# A minibinder against an Actinopolyspora BRCT domain-containing protein

An aspartate at the end of a target helix stood out at this site, offering the binder both a charged side chain and a backbone open to hydrogen bonding. It belonged to a BRCT domain-containing protein from Actinopolyspora.

Target sequence, possibly a single domain: MYFNGTTILLIGGSAELEKFREWARRSGFRLAGRVGPEVRYVIADEDVLDGSCTPEQGRMLARARGSGLECLSPATGQSCLRMLLEGRTPEVGRSGTVLTGGR

Starting 77-residue minibinder: DFFRWLAEIAERNIRRLEEMGEYELARALRERKRRILELAARGYEERAERRLFALVRIARRRVKRRRRRRRRRRRRR

The predicted pose of the binder on its target:
Amino acid sequence: MYFNGTTILLIGGSAELEKFREWARRSGFRLAGRVGPEVRYVIADEDVLDGSCTPEQGRMLARARGSGLECLSPATGQSCLRMLLEGRTPEVGRSGTVLTGGR
Amino acid sequence: DFFRWLAEIAERNIRRLEEMGEYELARALRERKRRILELAARGYEERAERRLFALVRIARRRVKRRRRRRRRRRRRR
């Protein structure tokens, strides 16, 4: 079956996020360079989520949140995206925790 | 919007400073935040935004520095 990758946006520059980027690319996800209508998930470094970021990173995060997107840590994001690869629809809780559901 | 996000992040980091016992600094940063919000309400939105971003960075940097020092002290015991 041909997998049409979900588009995600990554914000940050940590080594952890770079590993996440490579994993996502290998898994078939599309990587956007900015917030846009095609973006379904945002994954950002924990430091960026807490305000240790450049102004551009913060503005991008805020724009994504204003568009209704949840901004996830790399760990939560990986769990979320793995569920997508398994054919499930992840639900992200208020704390950014992926809610476990049946397949 | 960016300003609302900055206000949320500032408050989160100030609360973390209180949890770490930095009550004097947290009080000072909250007062500064209040004045920045007043500046925005008076129509100086871009200036308020820049000041709020700077406040967030100050608060966050202190939180990270305090966490590193606490971890090192616990290990040495």
């Amino acid at each position: 079956m041909y997998f049409n990758g979900t588009t995600i946006l990554l914000i940050g520059g940590s080594a952890e996020l770079e590993k996440f980027r490579e994993w996502a690319r290998r898994s078939g996800f599309r990587l956007a360079g900015r917030v846009g209508p095609e973006v379904r998930y945002v994954i950002a470094d924990e430091d960026v989520l807490d305000g240790s970021c450049t102004p551009e990173q913060g503005r991008m995060l805020a724009r994504a949140r204003g568009s209704g997107l949840e901004c996830l840590s790399p760990a939560t994001g990986q769990s979320c995206l793995r569920m997508l690869l398994e054919g499930r629809t992840p639900e992200v809780g208020r704390s950014g925790t992926v809610l476990t559901g049946g397949r | 919007d960016f300003f609302r996000w900055l206000a949320e992040i500032a408050e989160r980091n100030i609360r973390r400073l209180e949890e770490m016992g930095e009550y004097e600094l947290a009080r000072a940063l909250r007062e500064r935040k209040r004045r920045i919000l007043e500046l925005a309400a008076r129509g100086y939105e871009e200036r308020a935004e820049r000041r709020l971003f700077a406040l967030v960075r100050i608060a966050r940097r202190r939180v990270k520095r305090r966490r590193r020092r606490r971890r090192r002290r616990r290990r040495r015991r």

All structures and effects described here were computed by prediction, not measured. Each candidate was made by editing the template, meaning the best binder up to that point.

## 1. Phenylalanine 2 to glutamine

Phe2, in the binder's first helix, rested against target Gly58, Arg59 and Ala62. Judged against the template, the glutamine variant's predicted hold was far looser. It could not be placed reliably, which suggested that this patch needed a nonpolar partner.

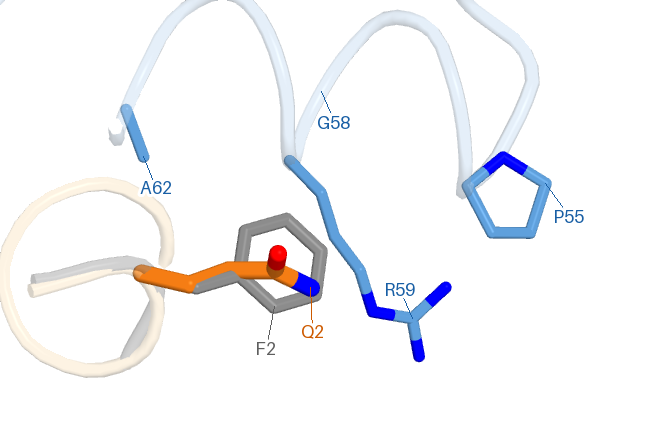
Phenylalanine 2 (gray) to glutamine (orange), overlaid on the earlier pose, with target Pro55, Gly58, Arg59 and Ala62 (blue). Each close-up shows one of several predicted models, with close polar atoms joined by dashes; the text follows the consensus of the predictions, so the two can differ.

## 2. Asparagine 13 to methionine

Asn13, in the first helix, hydrogen-bonded to the backbone of target Asp50. In the methionine variant, predicted recognition was much poorer. No dependable pose emerged, perhaps because a long, greasy side chain suited this polar spot badly.

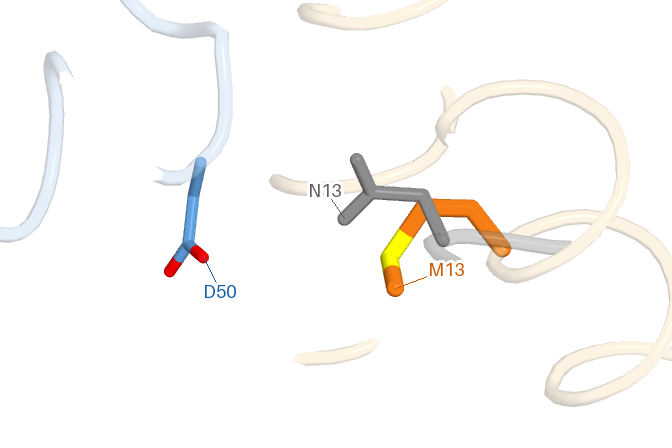
Asparagine 13 to methionine, beside target Asp50.

## 3. Phenylalanine 53 to histidine

Phe53, in the binder's third helix, lay against target Cys53 and Pro55. There was reason to expect stronger binding with histidine, and this candidate became the template.

His53 kept those contacts and added hydrogen bonds to the backbone of target Gly51 and Cys53. These probably outweighed the loss of binder Trp5's contact with target Ala62 and of binder Asn13's hydrogen bond.

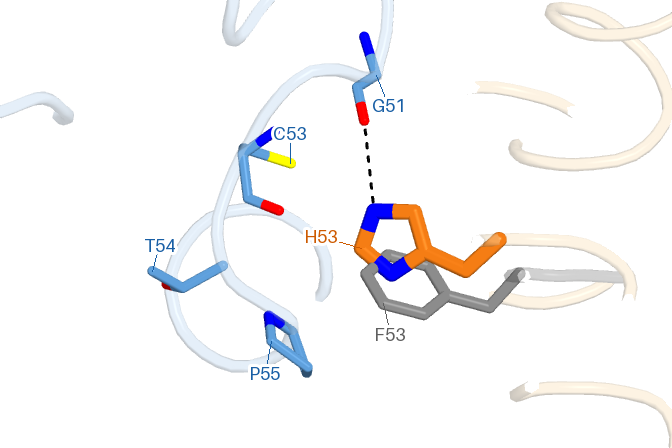
Phenylalanine 53 to histidine, with target Gly51, Cys53, Thr54 and Pro55.

## 4. Arginine 57 to histidine and lysine 64 to asparagine

In the third helix, Arg57 hydrogen-bonded to the backbone of target Cys53, and Lys64 formed a salt bridge with target Asp47. With both edits, the modelled hold loosened sharply.

His57 lay against target Ser52, Asn64 made no lasting contact, and binder Trp5 gained contact with target Cys53. Removing positive charge near an acidic surface may have hurt, but neither edit was isolated.

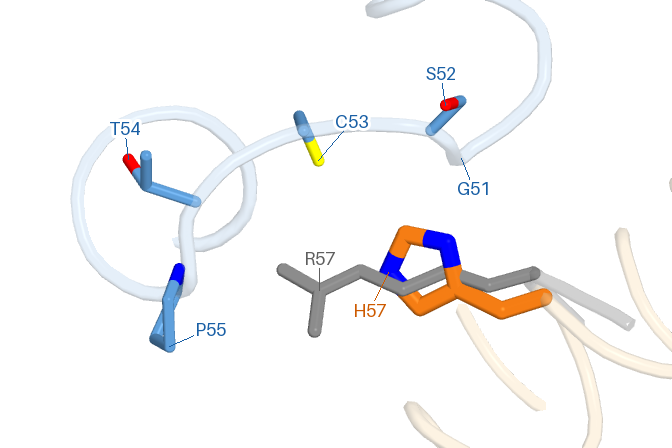
Arginine 57 to histidine, with target Gly51 through Pro55.

## 5. Arginine 12 to tyrosine

Arg12, in the first helix, hydrogen-bonded to the backbone of target Leu49 and paired with target Asp50. Against the template, the tyrosine variant's computed hold was far looser. Its placement was uncertain; a neutral, rigid ring presumably could not replace arginine's charge and flexible reach.

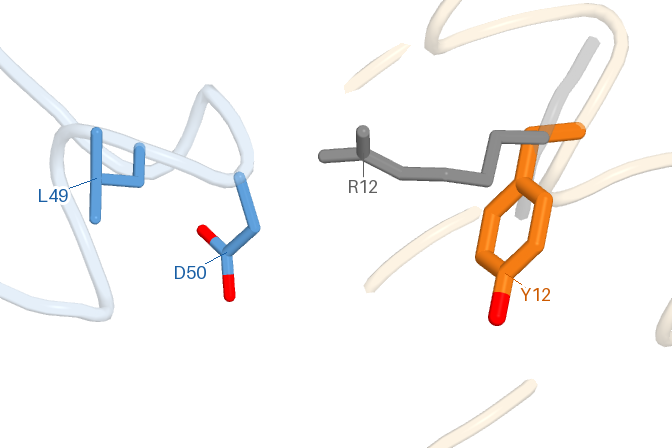
Arginine 12 to tyrosine, with target Leu49 and Asp50.

## 6. Isoleucine 9 to valine

Ile9, in the first helix, pressed against target Asp50. In the valine variant, predicted recognition was much better, and the edit joined His53 in the template.

Val9 still touched Asp50, while binder Trp5 reached target Cys53 and binder Asn13 recovered its backbone bond. The smaller side chain may have let the helix settle closer.

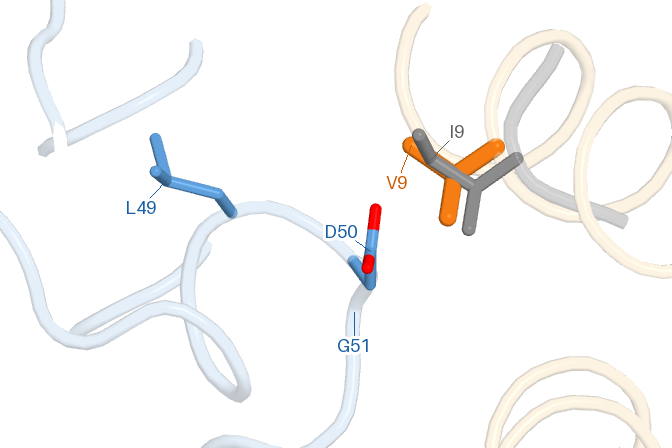
Isoleucine 9 to valine, with target Leu49, Asp50 and Gly51.

## 7. Histidine 53 to leucine

Binder His53 hydrogen-bonded to the target backbone at Gly51 and Cys53 and lay against Cys53 and Pro55. Leucine was expected to make binding far weaker. No reliable pose was found, plausibly because leucine offered neither a flat ring nor side-chain hydrogen bonds.

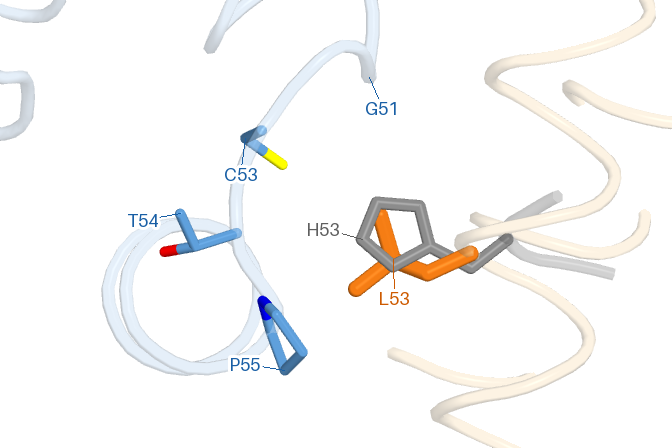
Histidine 53 to leucine, with target Gly51, Cys53, Thr54 and Pro55.

## 8. Arginine 16 to lysine

Arg16, in the first helix, formed a salt bridge with target Asp50. With lysine, the predicted hold loosened. The bridge survived, so the contacts did not explain the loss, though arginine's broader charged group may have fitted the carboxylate better.

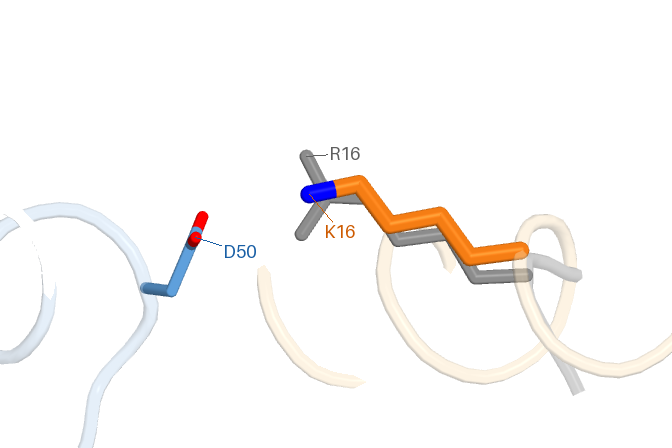
Arginine 16 to lysine, beside target Asp50.

## 9. Arginine 57 to glutamate

Binder Arg57 donated a hydrogen bond to the backbone of target Cys53. Compared with the template, the glutamate variant's modelled hold was much looser.

Glu57 rested on target Ser52 instead, and binder Asn13 lost its backbone bond. The likely problem was negative charge near an already acidic stretch of the target.

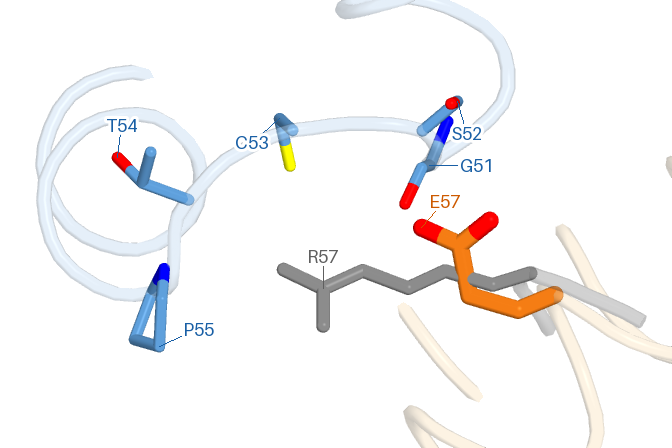
Arginine 57 to glutamate, with target Gly51 through Pro55.

## 10. Arginine 60 to phenylalanine

Arg60, in the third helix, formed salt bridges with target Asp47 and Asp50 and leaned on the latter. In the phenylalanine variant, predicted recognition was essentially intact, and the template kept arginine.

Phe60 lay across target Asp47, Asp50 and Ser52. Its packing apparently made up for the missing charge pairs.

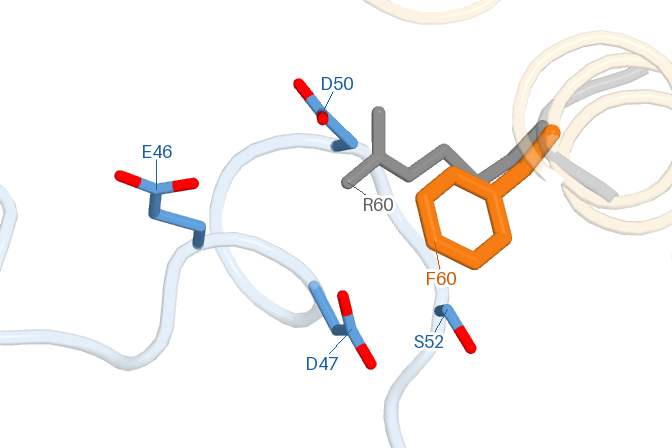
Arginine 60 to phenylalanine, with target Glu46, Asp47, Asp50 and Ser52.

## 11. Histidine 53 to asparagine

Binder His53 combined backbone bonds to target Gly51 and Cys53 with ring contacts at Cys53 and Pro55. There was reason to expect far weaker binding with asparagine. The candidate had no trustworthy pose, suggesting that hydrogen-bonding ability was insufficient without histidine's reach and ring.

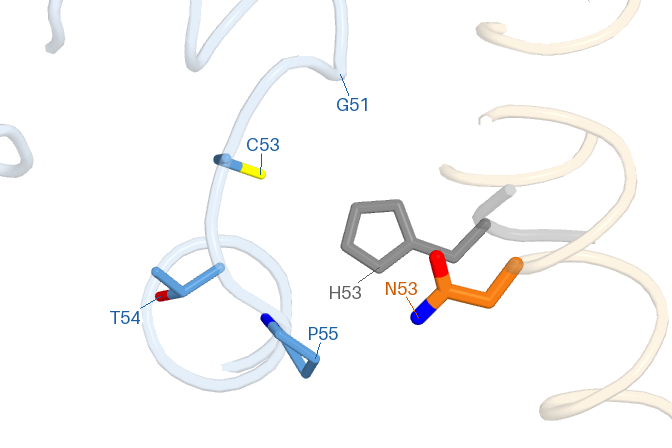
Histidine 53 to asparagine, with target Gly51, Cys53, Thr54 and Pro55.

## 12. Aspartate 1 to threonine and lysine 64 to arginine

Asp1, at the binder's tip, only grazed target Ala62, while Lys64 touched target Asp47 and formed a salt bridge with it. With both edits, the computed hold loosened greatly.

Thr1 still grazed Ala62 and Arg64 kept the bridge. The contacts left the loss unexplained, and neither edit could be singled out.

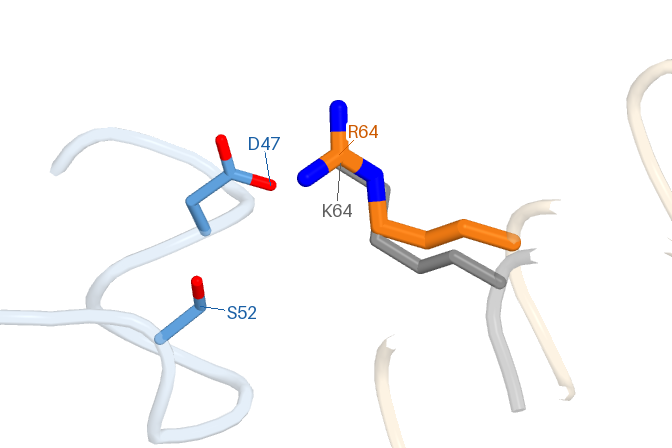
Lysine 64 to arginine, with target Asp47 and Ser52.

## 13. Phenylalanine 2 to tyrosine

Binder Phe2 covered target Gly58, Arg59 and Ala62. Judged against the template, the tyrosine variant's predicted hold was far looser.

Tyr2 kept Gly58 and Arg59 but left Ala62, and binder His53 lost its bond to target Gly51 and its packing against target Cys53. Accommodating the added hydroxyl may have shifted the binder.

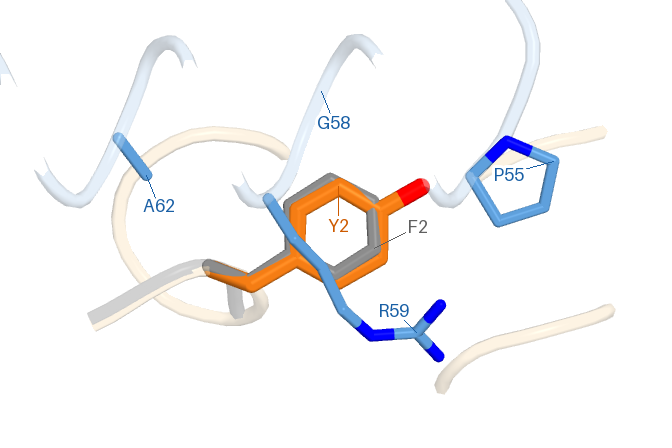
Phenylalanine 2 to tyrosine, with target Pro55, Gly58, Arg59 and Ala62.

## 14. Histidine 53 to phenylalanine

This edit restored the starting residue where binder His53 engaged target Gly51, Cys53 and Pro55. In this variant, modelled recognition was much poorer.

Phe53 touched target Cys53, Thr54 and Pro55 without hydrogen bonding, and binder Trp5 lost contact with target Cys53. A ring alone seemed unable to match histidine on this loop.

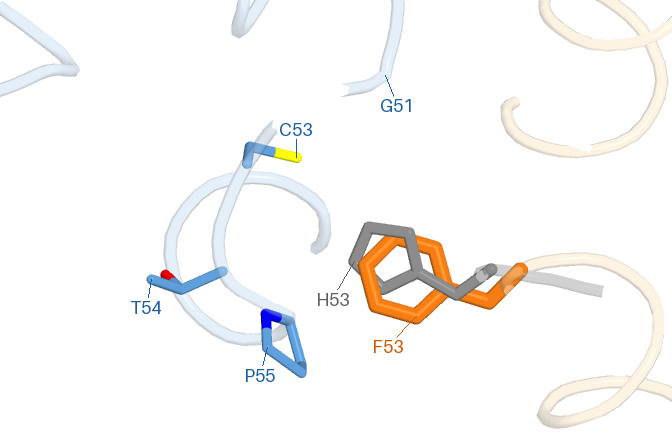
Histidine 53 to phenylalanine, with target Gly51, Cys53, Thr54 and Pro55.

## 15. Asparagine 13 to histidine and arginine 57 to lysine

Binder Asn13 and Arg57 hydrogen-bonded to the target backbone at Asp50 and Cys53, respectively. Together, the edits were expected to make binding stronger, and both entered the template.

His13 kept the backbone bond and added packing against Asp50, while Lys57 merely brushed target Gly51 and Cys53. Salt bridges from binder Arg60 to target Asp50 and from binder Lys64 to target Asp47 disappeared. The new packing may have helped while lysine preserved the charge, but the credit could not be divided.

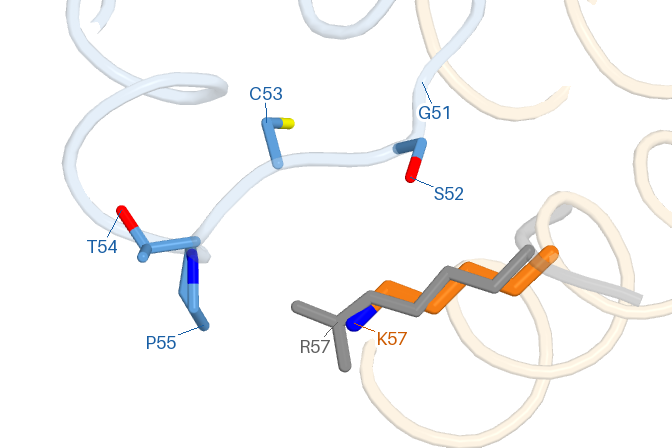
Arginine 57 to lysine, with target Gly51 through Pro55.

## 16. Histidine 53 to leucine

In the updated template, His53 still bonded to target Gly51 and Cys53 and touched Cys53 and Pro55. With leucine, the predicted hold loosened sharply.

Leu53 retained only Pro55. Binder Arg60 regained its bridge to target Asp50, but binder Arg16 lost its own, and binder Arg12 lost its bond to target Leu49. Losing the anchor on the loop probably unsettled the first helix too.

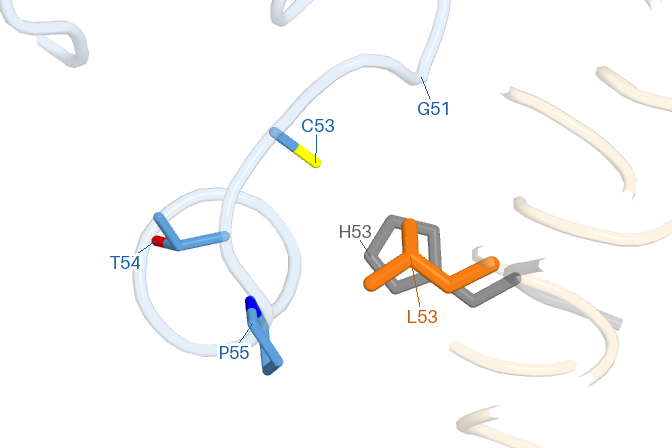
Histidine 53 to leucine, with target Gly51, Cys53, Thr54 and Pro55.

## What the target wanted

Candidate 15 was the best overall, with predicted binding far better than at the start and a confidently modelled interface. It carried isoleucine 9 to valine, asparagine 13 to histidine, phenylalanine 53 to histidine and arginine 57 to lysine.

Final sequence: DFFRWLAEVAERHIRRLEEMGEYELARALRERKRRILELAARGYEERAERRLHALVKIARRRVKRRRRRRRRRRRRR

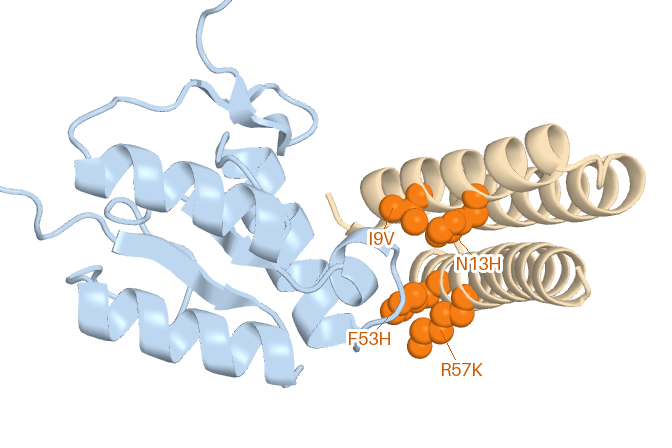
The final complex, with the target pale blue, the binder pale orange and side chains that differ from the start as orange spheres.

The predictions favored histidine at binder position 53, where it both packed against the target loop and bonded to its backbone. Around target Leu49 and Asp50, they favored a small valine at position 9, arginines at 12 and 16, and a hydrogen-bond donor at 13. Binder Phe2 and Trp5 supplied aromatic cover for the target helix around Gly58. Binder Glu8 and Glu49 paired with target Arg65 and Arg59, and binder Val56 touched target Gly51, although these, like Trp5, were never varied.

Binder position 57 appeared to prefer positive charge, whereas position 60 tolerated phenylalanine. Lys64 was changed only alongside other edits, so its role stayed open. The predictions argued against glutamine or tyrosine at 2, tyrosine at 12, methionine at 13, lysine at 16, glutamate at 57, and leucine, asparagine or phenylalanine at 53.